Biochemist: The target is a polymerase nucleotidyl transferase domain-containing protein from an Anaerolineales bacterium: MIRQELPKHLEQREHNAIFDCSQRLKVKLANSLVNLQLFGSKARGDFNEDSDIDLLVIIAGLKPPIRWLIYEVAADCSLQYDVLINTHVLDKQRWDEIERHQDTLWREIERDGVPLLDLTPITAQ

The starting nanobody, numbered sequentially rather than by an antibody scheme, is: QVQLQESGGGLVQAGGSLRLSCAASGRTFSSYSAGWFRQAPGKEREFVAAIDPGGSDTNYADSVKGRFTISRDNAKNTVYLQMNSLKPEDTAVYYCAAFKEGEYSFTVAYWGQGTQVTVSS

Modelled complex:
């Protein structure tokens, strides 16, 4: 198993927010959570002070209650850690269409995406 | 750019009702999901309720389900929180929030200043 580390240029509160958000989503969504990735300027390191934390969230069988659950988790983490989490939530079938057409979002993920499902734990508990 | 202003907070007896309003400035508020958070003394700020741009999809924290109702009037750029059967544990500062949405994206873009709700026994 290959463990991932978050980019070292992130502030501590950003690290904590991404890790906590990722763990909450993994627990609440279980097997429905197909993919979770950090992307955008925080993944690349070319951010400014107004930049969001961009997360890609791919769900098998996406429905409105699952979408709102993801938004709640992201908003709670945004508030708790004083960050801006921008979630990009797609159903797996829709993501497959985006990949097939190689749309801008797919290209950005292929270029910059940081997988989050196998993050290295920050603290031992 | 959106600015949010809460109103309607105050002192109310347990079992009573109160309606919070969140008035937004900005032509594009109807494209945002909106919601309410609260922060009680000595506790972290917590989610209360959310509503989608069209007003049809709502979500509530378990602690308020059946007692609180979120609604919106896009013609008035306003989101409401009707709070019924109030309890002392509902005492908190209530904050309005707007969630920025794109085709696939969602983030909390704006926060209000908060309005105090105090429920006395």
């Amino acid at each position: 198993m290959i463990r991932q580390e978050l980019p070292k240029h992130l502030e501590q509160r950003e690290h904590n927010a991404i890790f906590d958000c990722s763990q909450r989503l993994k627990v609440k969504l279980a097997n429905s959570l197909v993919n979770l990735q950090l992307f955008g300027s925080k993944a690349r390191g070319d951010f400014n002070e107004d930049s969001d934390i961009d997360l890609l969230v791919i769900i098998a069988g996406l429905k409105p209650p699952i979408r709102w659950l993801i938004y709640e988790v992201a908003a709670d983490c945004s508030l708790q850690y004083d960050v801006l989490i921008n979630t990009h939530v797609l159903d797996k079938q829709r993501w497959d269409e985006i990949e097939r057409h190689q749309d801008t979002l797919w290209r950005e993920i292929e270029r910059d995406g940081v997988p989050l499902l196998d993050l290295t734990p920050i603290t031992a508990q | 750019q959106v600015q949010l202003q809460e109103s309607g907070g105050g002192l109310v007896q347990a079992g009573g009702s109160l309606r919070l309003s969140c008035a937004a400035s900005g032509r594009t508020f109807s494209s945002y999901s909106a919601g309410w958070f609260r922060q009680a003394p000595g506790k972290e700020r917590e989610f209360v309720a959310a509503i989608d741009p069209g007003g049809s999809d709502t979500n509530y924290a378990d602690s308020v389900k059946g007692r609180f109702t979120i609604s919106r009037d896009n013609a008035k750029n306003t989101v409401y929180l009707q709070m019924n059967s109030l309890k002392p544990e509902d005492t908190a500062v209530y904050y309005c929030a707007a969630f920025k949405e794109g085709e696939y994206s969602f983030t909390v873009a704006y926060w209000g200043q908060g309005t105090q709700v105090t429920v006395s026994s």

Where does it sit?

Structural biologist: All structures here, and all judgments of stronger, weaker or unchanged binding, are computed rather than measured. The nanobody's framework and CDR2 cover a target helix carrying W68, E72, A75 and L79. CDR3 runs along a neighbouring strand, pairing its backbone with target T87 and V89.

Biochemist: What happens with D52K+N59H+T107N in the nanobody?

Structural biologist: Binder D52 grazes target W68, N59 rests on W68 and hydrogen-bonds to target E72, and T107 lies against target N86. The mutant is predicted to bind worse. It has no reliable pose, so losing the E72 bond is only a possible cause.

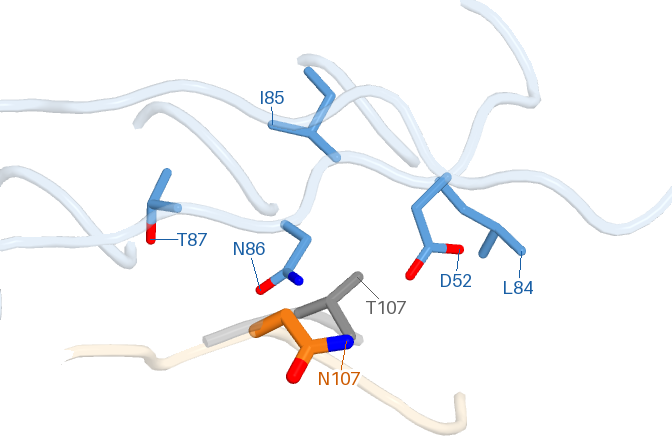
T107N is shown near target L84, N86 and T87, with the old side chain gray, the new one orange and target residues blue. Dashes in these pictures mark polar contacts in a single prediction; some don't hold up in repeat predictions, and the text doesn't count them.

Biochemist: And Y104D+T107S+V108L?

Structural biologist: Y104 contacts target H88, L90, R94 and I98, hydrogen-bonds to R94 and pairs backbones with V89. T107 meets target N86, while V108 brushes A75 and L84. Predicted affinity is lower than for the starting design, our baseline. The new contacts are uncertain, but a short, charged aspartate probably covers that partly hydrophobic patch poorly.

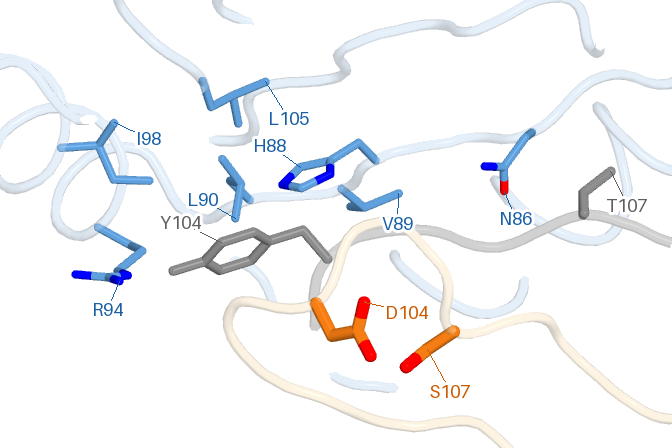
Y104D and T107S are shown with target N86, H88, L90 and R94.

Biochemist: What about D57F+Y104Q+S105Q?

Structural biologist: D57 leans on target W68, Y104 on the patch around L90, and S105 on H88. This mutant is predicted to bind far worse, and cannot be placed with confidence. Polar glutamine may suit the L90 patch badly, though the other replacements could share the blame.

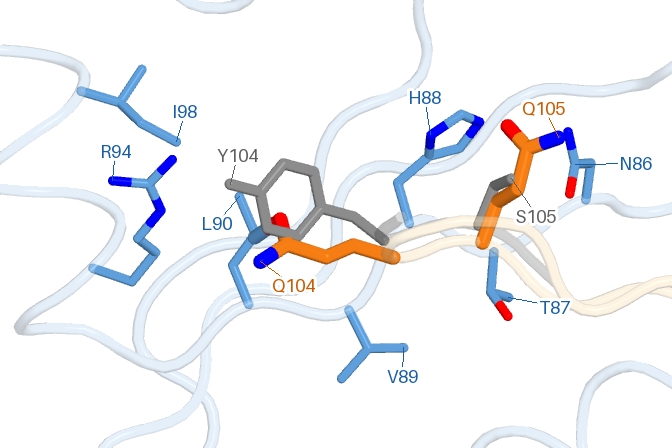
Y104Q and S105Q appear beside target H88, V89, L90 and R94.

Biochemist: How does S33Y+S105A+F106M fare?

Structural biologist: S33, in CDR1, has no stable partner, and S105 touches target H88. F106 sits against target Y71, its backbone hydrogen-bonding to N86 and T87. Predicted affinity is much lower. No dependable pose emerges; perhaps flexible methionine cannot reproduce the fit of a flat ring against Y71.

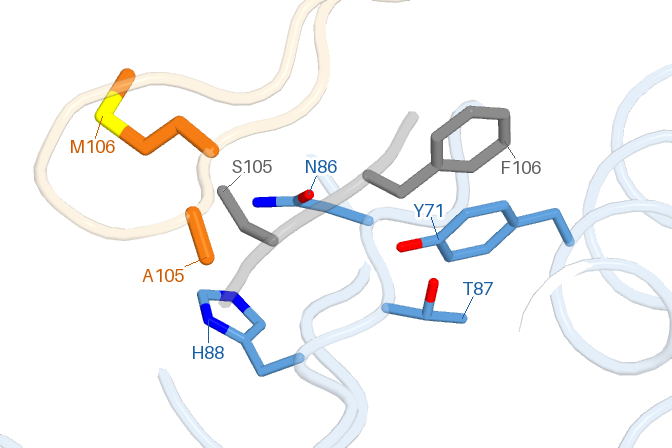
F106M and S105A are laid onto the baseline pose, near target Y71, T87 and H88.

Biochemist: And Y104R+T107N?

Structural biologist: These replace the tyrosine beside target L90 and R94 and the threonine on N86. The mutant is predicted to bind much worse. Its placement is unresolved, but arginine would bring positive charge to a partly hydrophobic surface already holding R94, and asparagine lacks threonine's methyl group for packing.

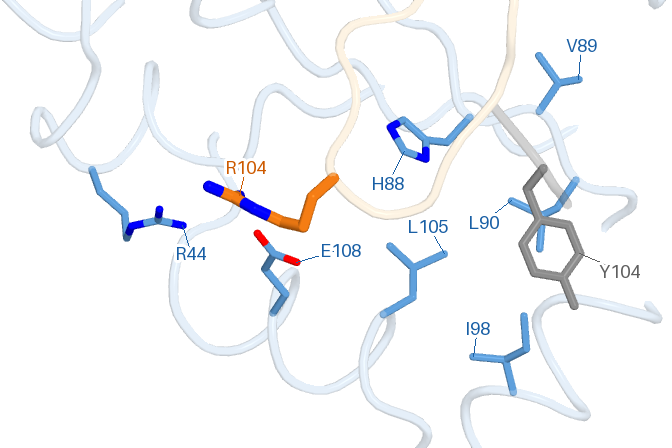
Y104R is laid onto the baseline pose, among target H88, L90, I98 and L105.

Biochemist: What does E101L+Y104I do?

Structural biologist: E101, in CDR3, makes no lasting contact, while Y104 covers the target's L90 patch. Predicted affinity is far higher, and this becomes the baseline. L101 now nestles against target W68 and Y71. I104 keeps the L90 contact and V89 backbone pairing, giving up tyrosine's other partners. Elsewhere, framework E44 gains a salt bridge to target K28, and F106 loses its bond to target N86. Burying leucine against aromatic rings plausibly helps, and isoleucine keeps position 104 hydrophobic, but neither replacement is tested alone.

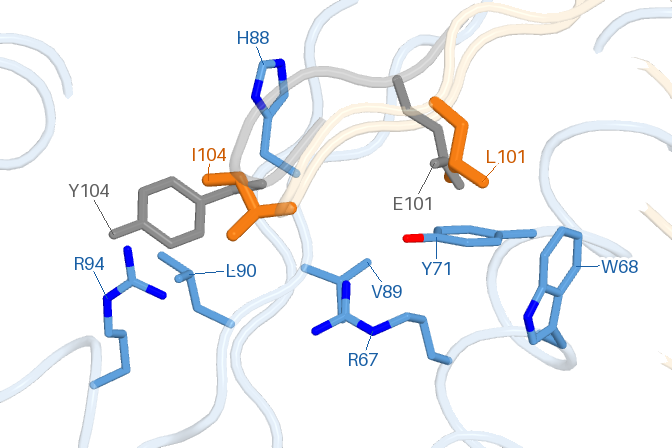
E101L and Y104I are shown with target W68, Y71, V89 and L90.

Biochemist: From there, what about N59I+L101Y+F106G?

Structural biologist: N59 touches target W68, and both L101 and F106 lie against W68 and Y71. The mutant is predicted to bind far worse. Without a trustworthy pose, I can only infer that glycine leaves a gap and loosens the backbone paired with target T87, or that tyrosine crowds position 101.

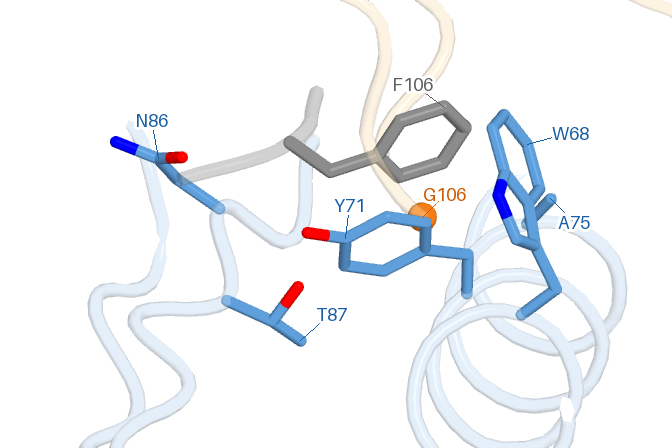
F106G is laid onto the baseline pose, beside target W68, Y71 and T87.

Biochemist: And D57T+K100N+V108I?

Structural biologist: In this baseline, neither D57 nor K100 holds a steady contact, and V108 rests on target A75. Predicted affinity is higher, so all three replacements are carried forward. I108 still meets A75, while T57 and N100 find no regular partner. The larger isoleucine might fill the space over alanine more fully, but the contacts don't establish why this helps.

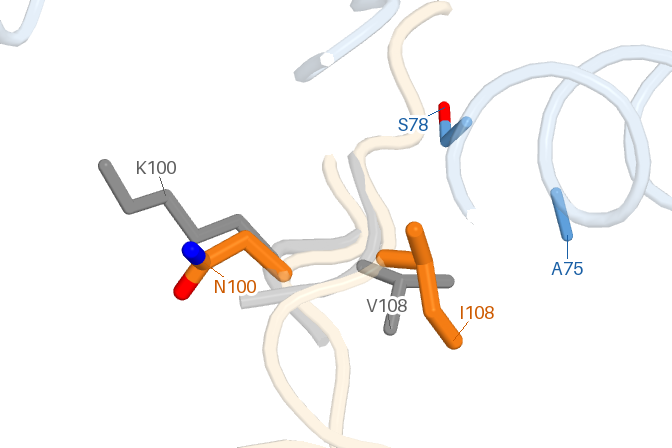
V108I and K100N are shown with target A75 and S78.

Biochemist: How about S105G+F106I?

Structural biologist: S105 only skims target Y71 and the strand from N86 to H88. F106 contacts target Y71 and A75 and pairs with T87. This mutant is predicted to bind much worse, with no convincing pose. Glycine may make the paired segment too flexible, and branched isoleucine may fit poorly where the ring sits.

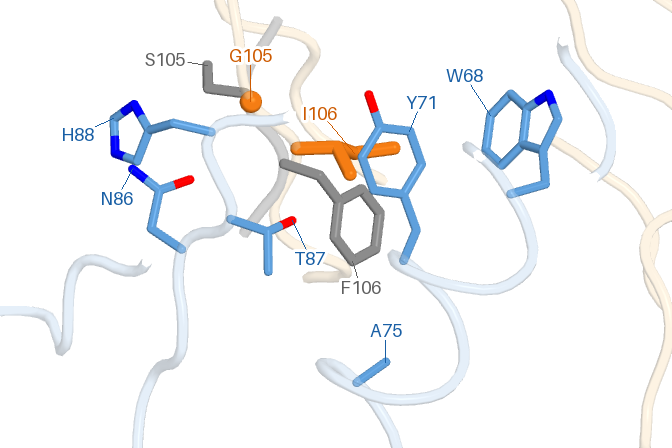
F106I and S105G appear with target Y71, A75, T87 and H88.

Biochemist: What comes of S31T+A109L?

Structural biologist: Neither S31 in CDR1 nor A109 in CDR3 consistently reaches the target. Predicted affinity is about the same, and the baseline stays. T31 remains without a partner, L109 just brushes target L84, and F106 loses its contact with target A75. The replacements are probably too peripheral to matter much here.

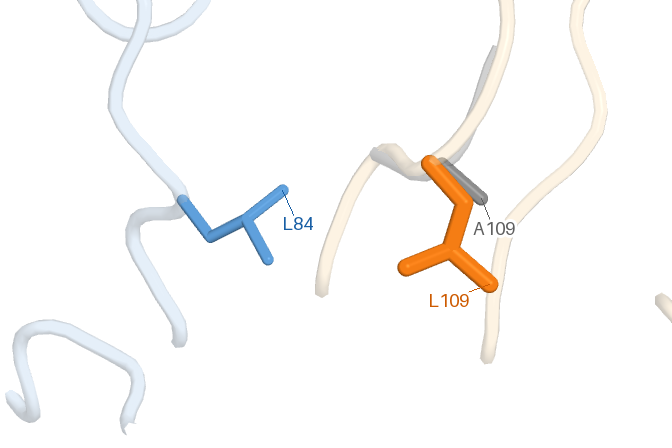
A109L is shown beside target L84.

Biochemist: And N59Q+F99L+T107L?

Structural biologist: N59 and F99 both press against target W68, while T107 touches and hydrogen-bonds to target N86. Predicted affinity is far lower. Q59 keeps its W68 contact and adds a hydrogen bond, but L99 no longer holds on to the target. L107 meets target L84 and N86 without the hydrogen bond. Meanwhile, S105 settles against target H88 and F106 leaves A75. The added contacts apparently cannot offset losing the ring at 99, the hydroxyl at 107, or both.

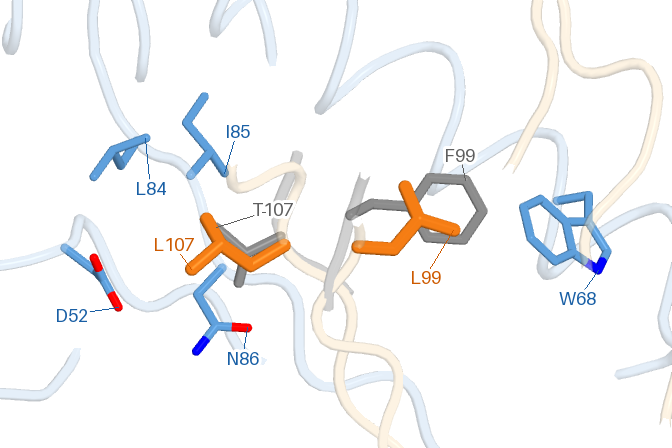
T107L and F99L are shown with target W68, L84 and N86.

Biochemist: What about I104Y+S105R+F106V?

Structural biologist: I104 sits on target L90 and pairs with V89, S105 grazes the strand, and F106 covers target Y71 and A75. The mutant is predicted to bind far worse and has no reliable placement. Tyrosine at 104 is accommodated in the starting design, so I suspect the bulky arginine or undersized valine more.

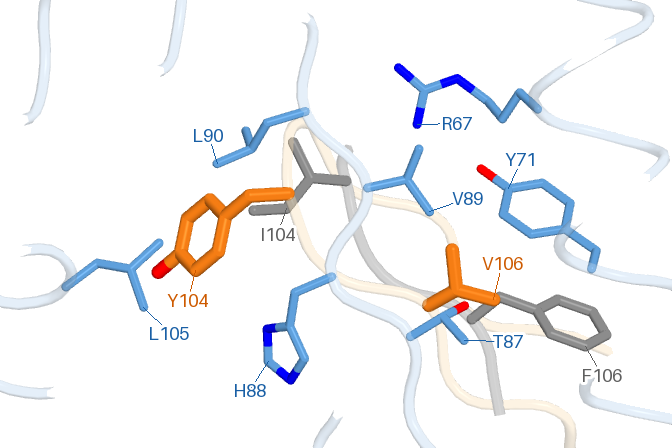
I104Y and F106V appear near target Y71, T87, H88 and L90.

Biochemist: And L101M+I104Y+S105T?

Structural biologist: L101 spans target W68 and Y71, I104 meets L90, and S105 lightly touches the strand. Here predicted affinity is lower. M101 retains only W68. Y104 keeps the backbone pairing and contacts target H88, L90 and L105, and T105 also reaches H88. F106 gains a backbone hydrogen bond to target T87 but loses A75. Extra contact along the strand may not compensate for poorer packing on the helix.

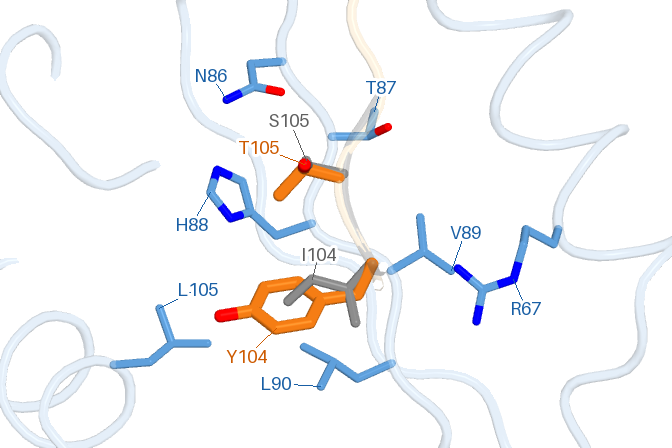
I104Y and S105T are shown with target H88, V89, L90 and L105.

Biochemist: How does E103H+S105N+T107L do?

Structural biologist: E103 forms a salt bridge with target R94, S105 skims the strand, and T107 hydrogen-bonds to target N86. This mutant is predicted to bind much worse. Its pose is uncertain, but histidine lacks the negative charge and leucine the hydroxyl, so both polar links are probably lost.

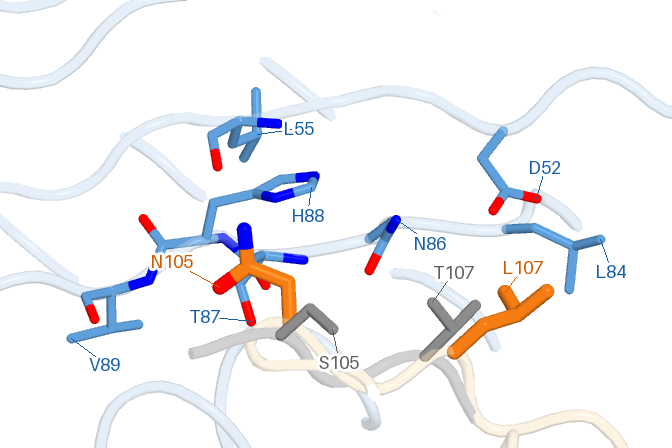
T107L and S105N are laid onto the baseline pose, near target L84, N86 and H88.

Biochemist: What about Y32L+D52N+A109L?

Structural biologist: The binder's Y32, D52 and A109 all lack stable target contacts in the baseline. Predicted affinity is higher, and the replacements are kept. L32 and N52 still have no steady partner, and L109 merely grazes target L84, so the contacts don't explain the gain. A109L makes no clear difference alongside S31T, which hints at a role for the other two, perhaps through loop shape.

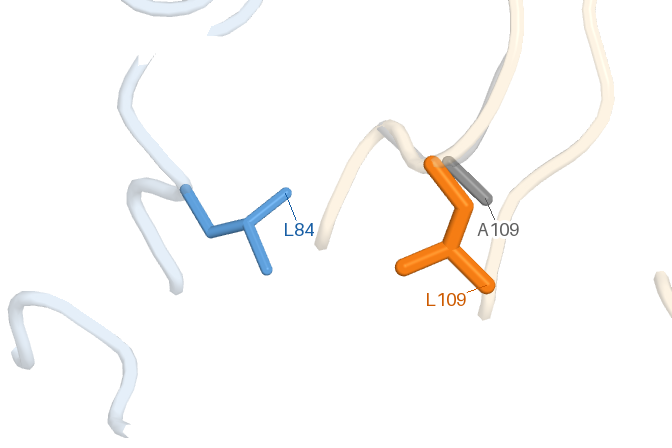
A109L appears next to target L84.

Biochemist: Which design comes out best overall?

Structural biologist: That one, which is predicted to bind far better than the start. It carries Y32L+D52N+D57T+K100N+E101L+Y104I+V108I+A109L: QVQLQESGGGLVQAGGSLRLSCAASGRTFSSLSAGWFRQAPGKEREFVAAINPGGSTTNYADSVKGRFTISRDNAKNTVYLQMNSLKPEDTAVYYCAAFNLGEISFTILYWGQGTQVTVSS

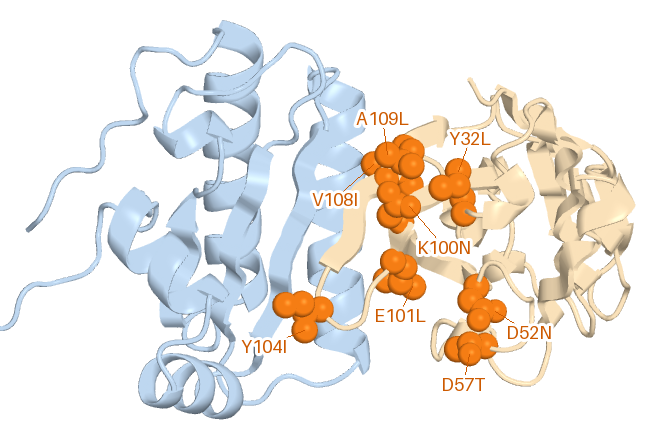
The whole final complex shows the target in pale blue and the binder in pale orange, with side chains that differ from the start as orange spheres.

Biochemist: So what does this target want from a binder?

Structural biologist: The predictions favor a CDR3 that pairs its backbone with target T87 and V89 while laying hydrophobic side chains on the helix. That means leucine at 101 against target W68 and Y71, phenylalanine at 106 against Y71 and A75, and isoleucine at 108 over A75. On the strand, a compact hydrophobe at 104 suits target L90.

Polar links surround that core: glutamate at 103 for target R94, threonine at 107 for N86, and framework E44 for K28. The binder's F47, A50 and W111 cover more of the helix, and the ring at 99 seems worth keeping.

The predictions disfavor charged or strongly polar residues at 104, and every mutant that replaces S105, F106 or T107 is predicted to bind worse. Because the replacements always come in groups, each preference for a single position remains an inference.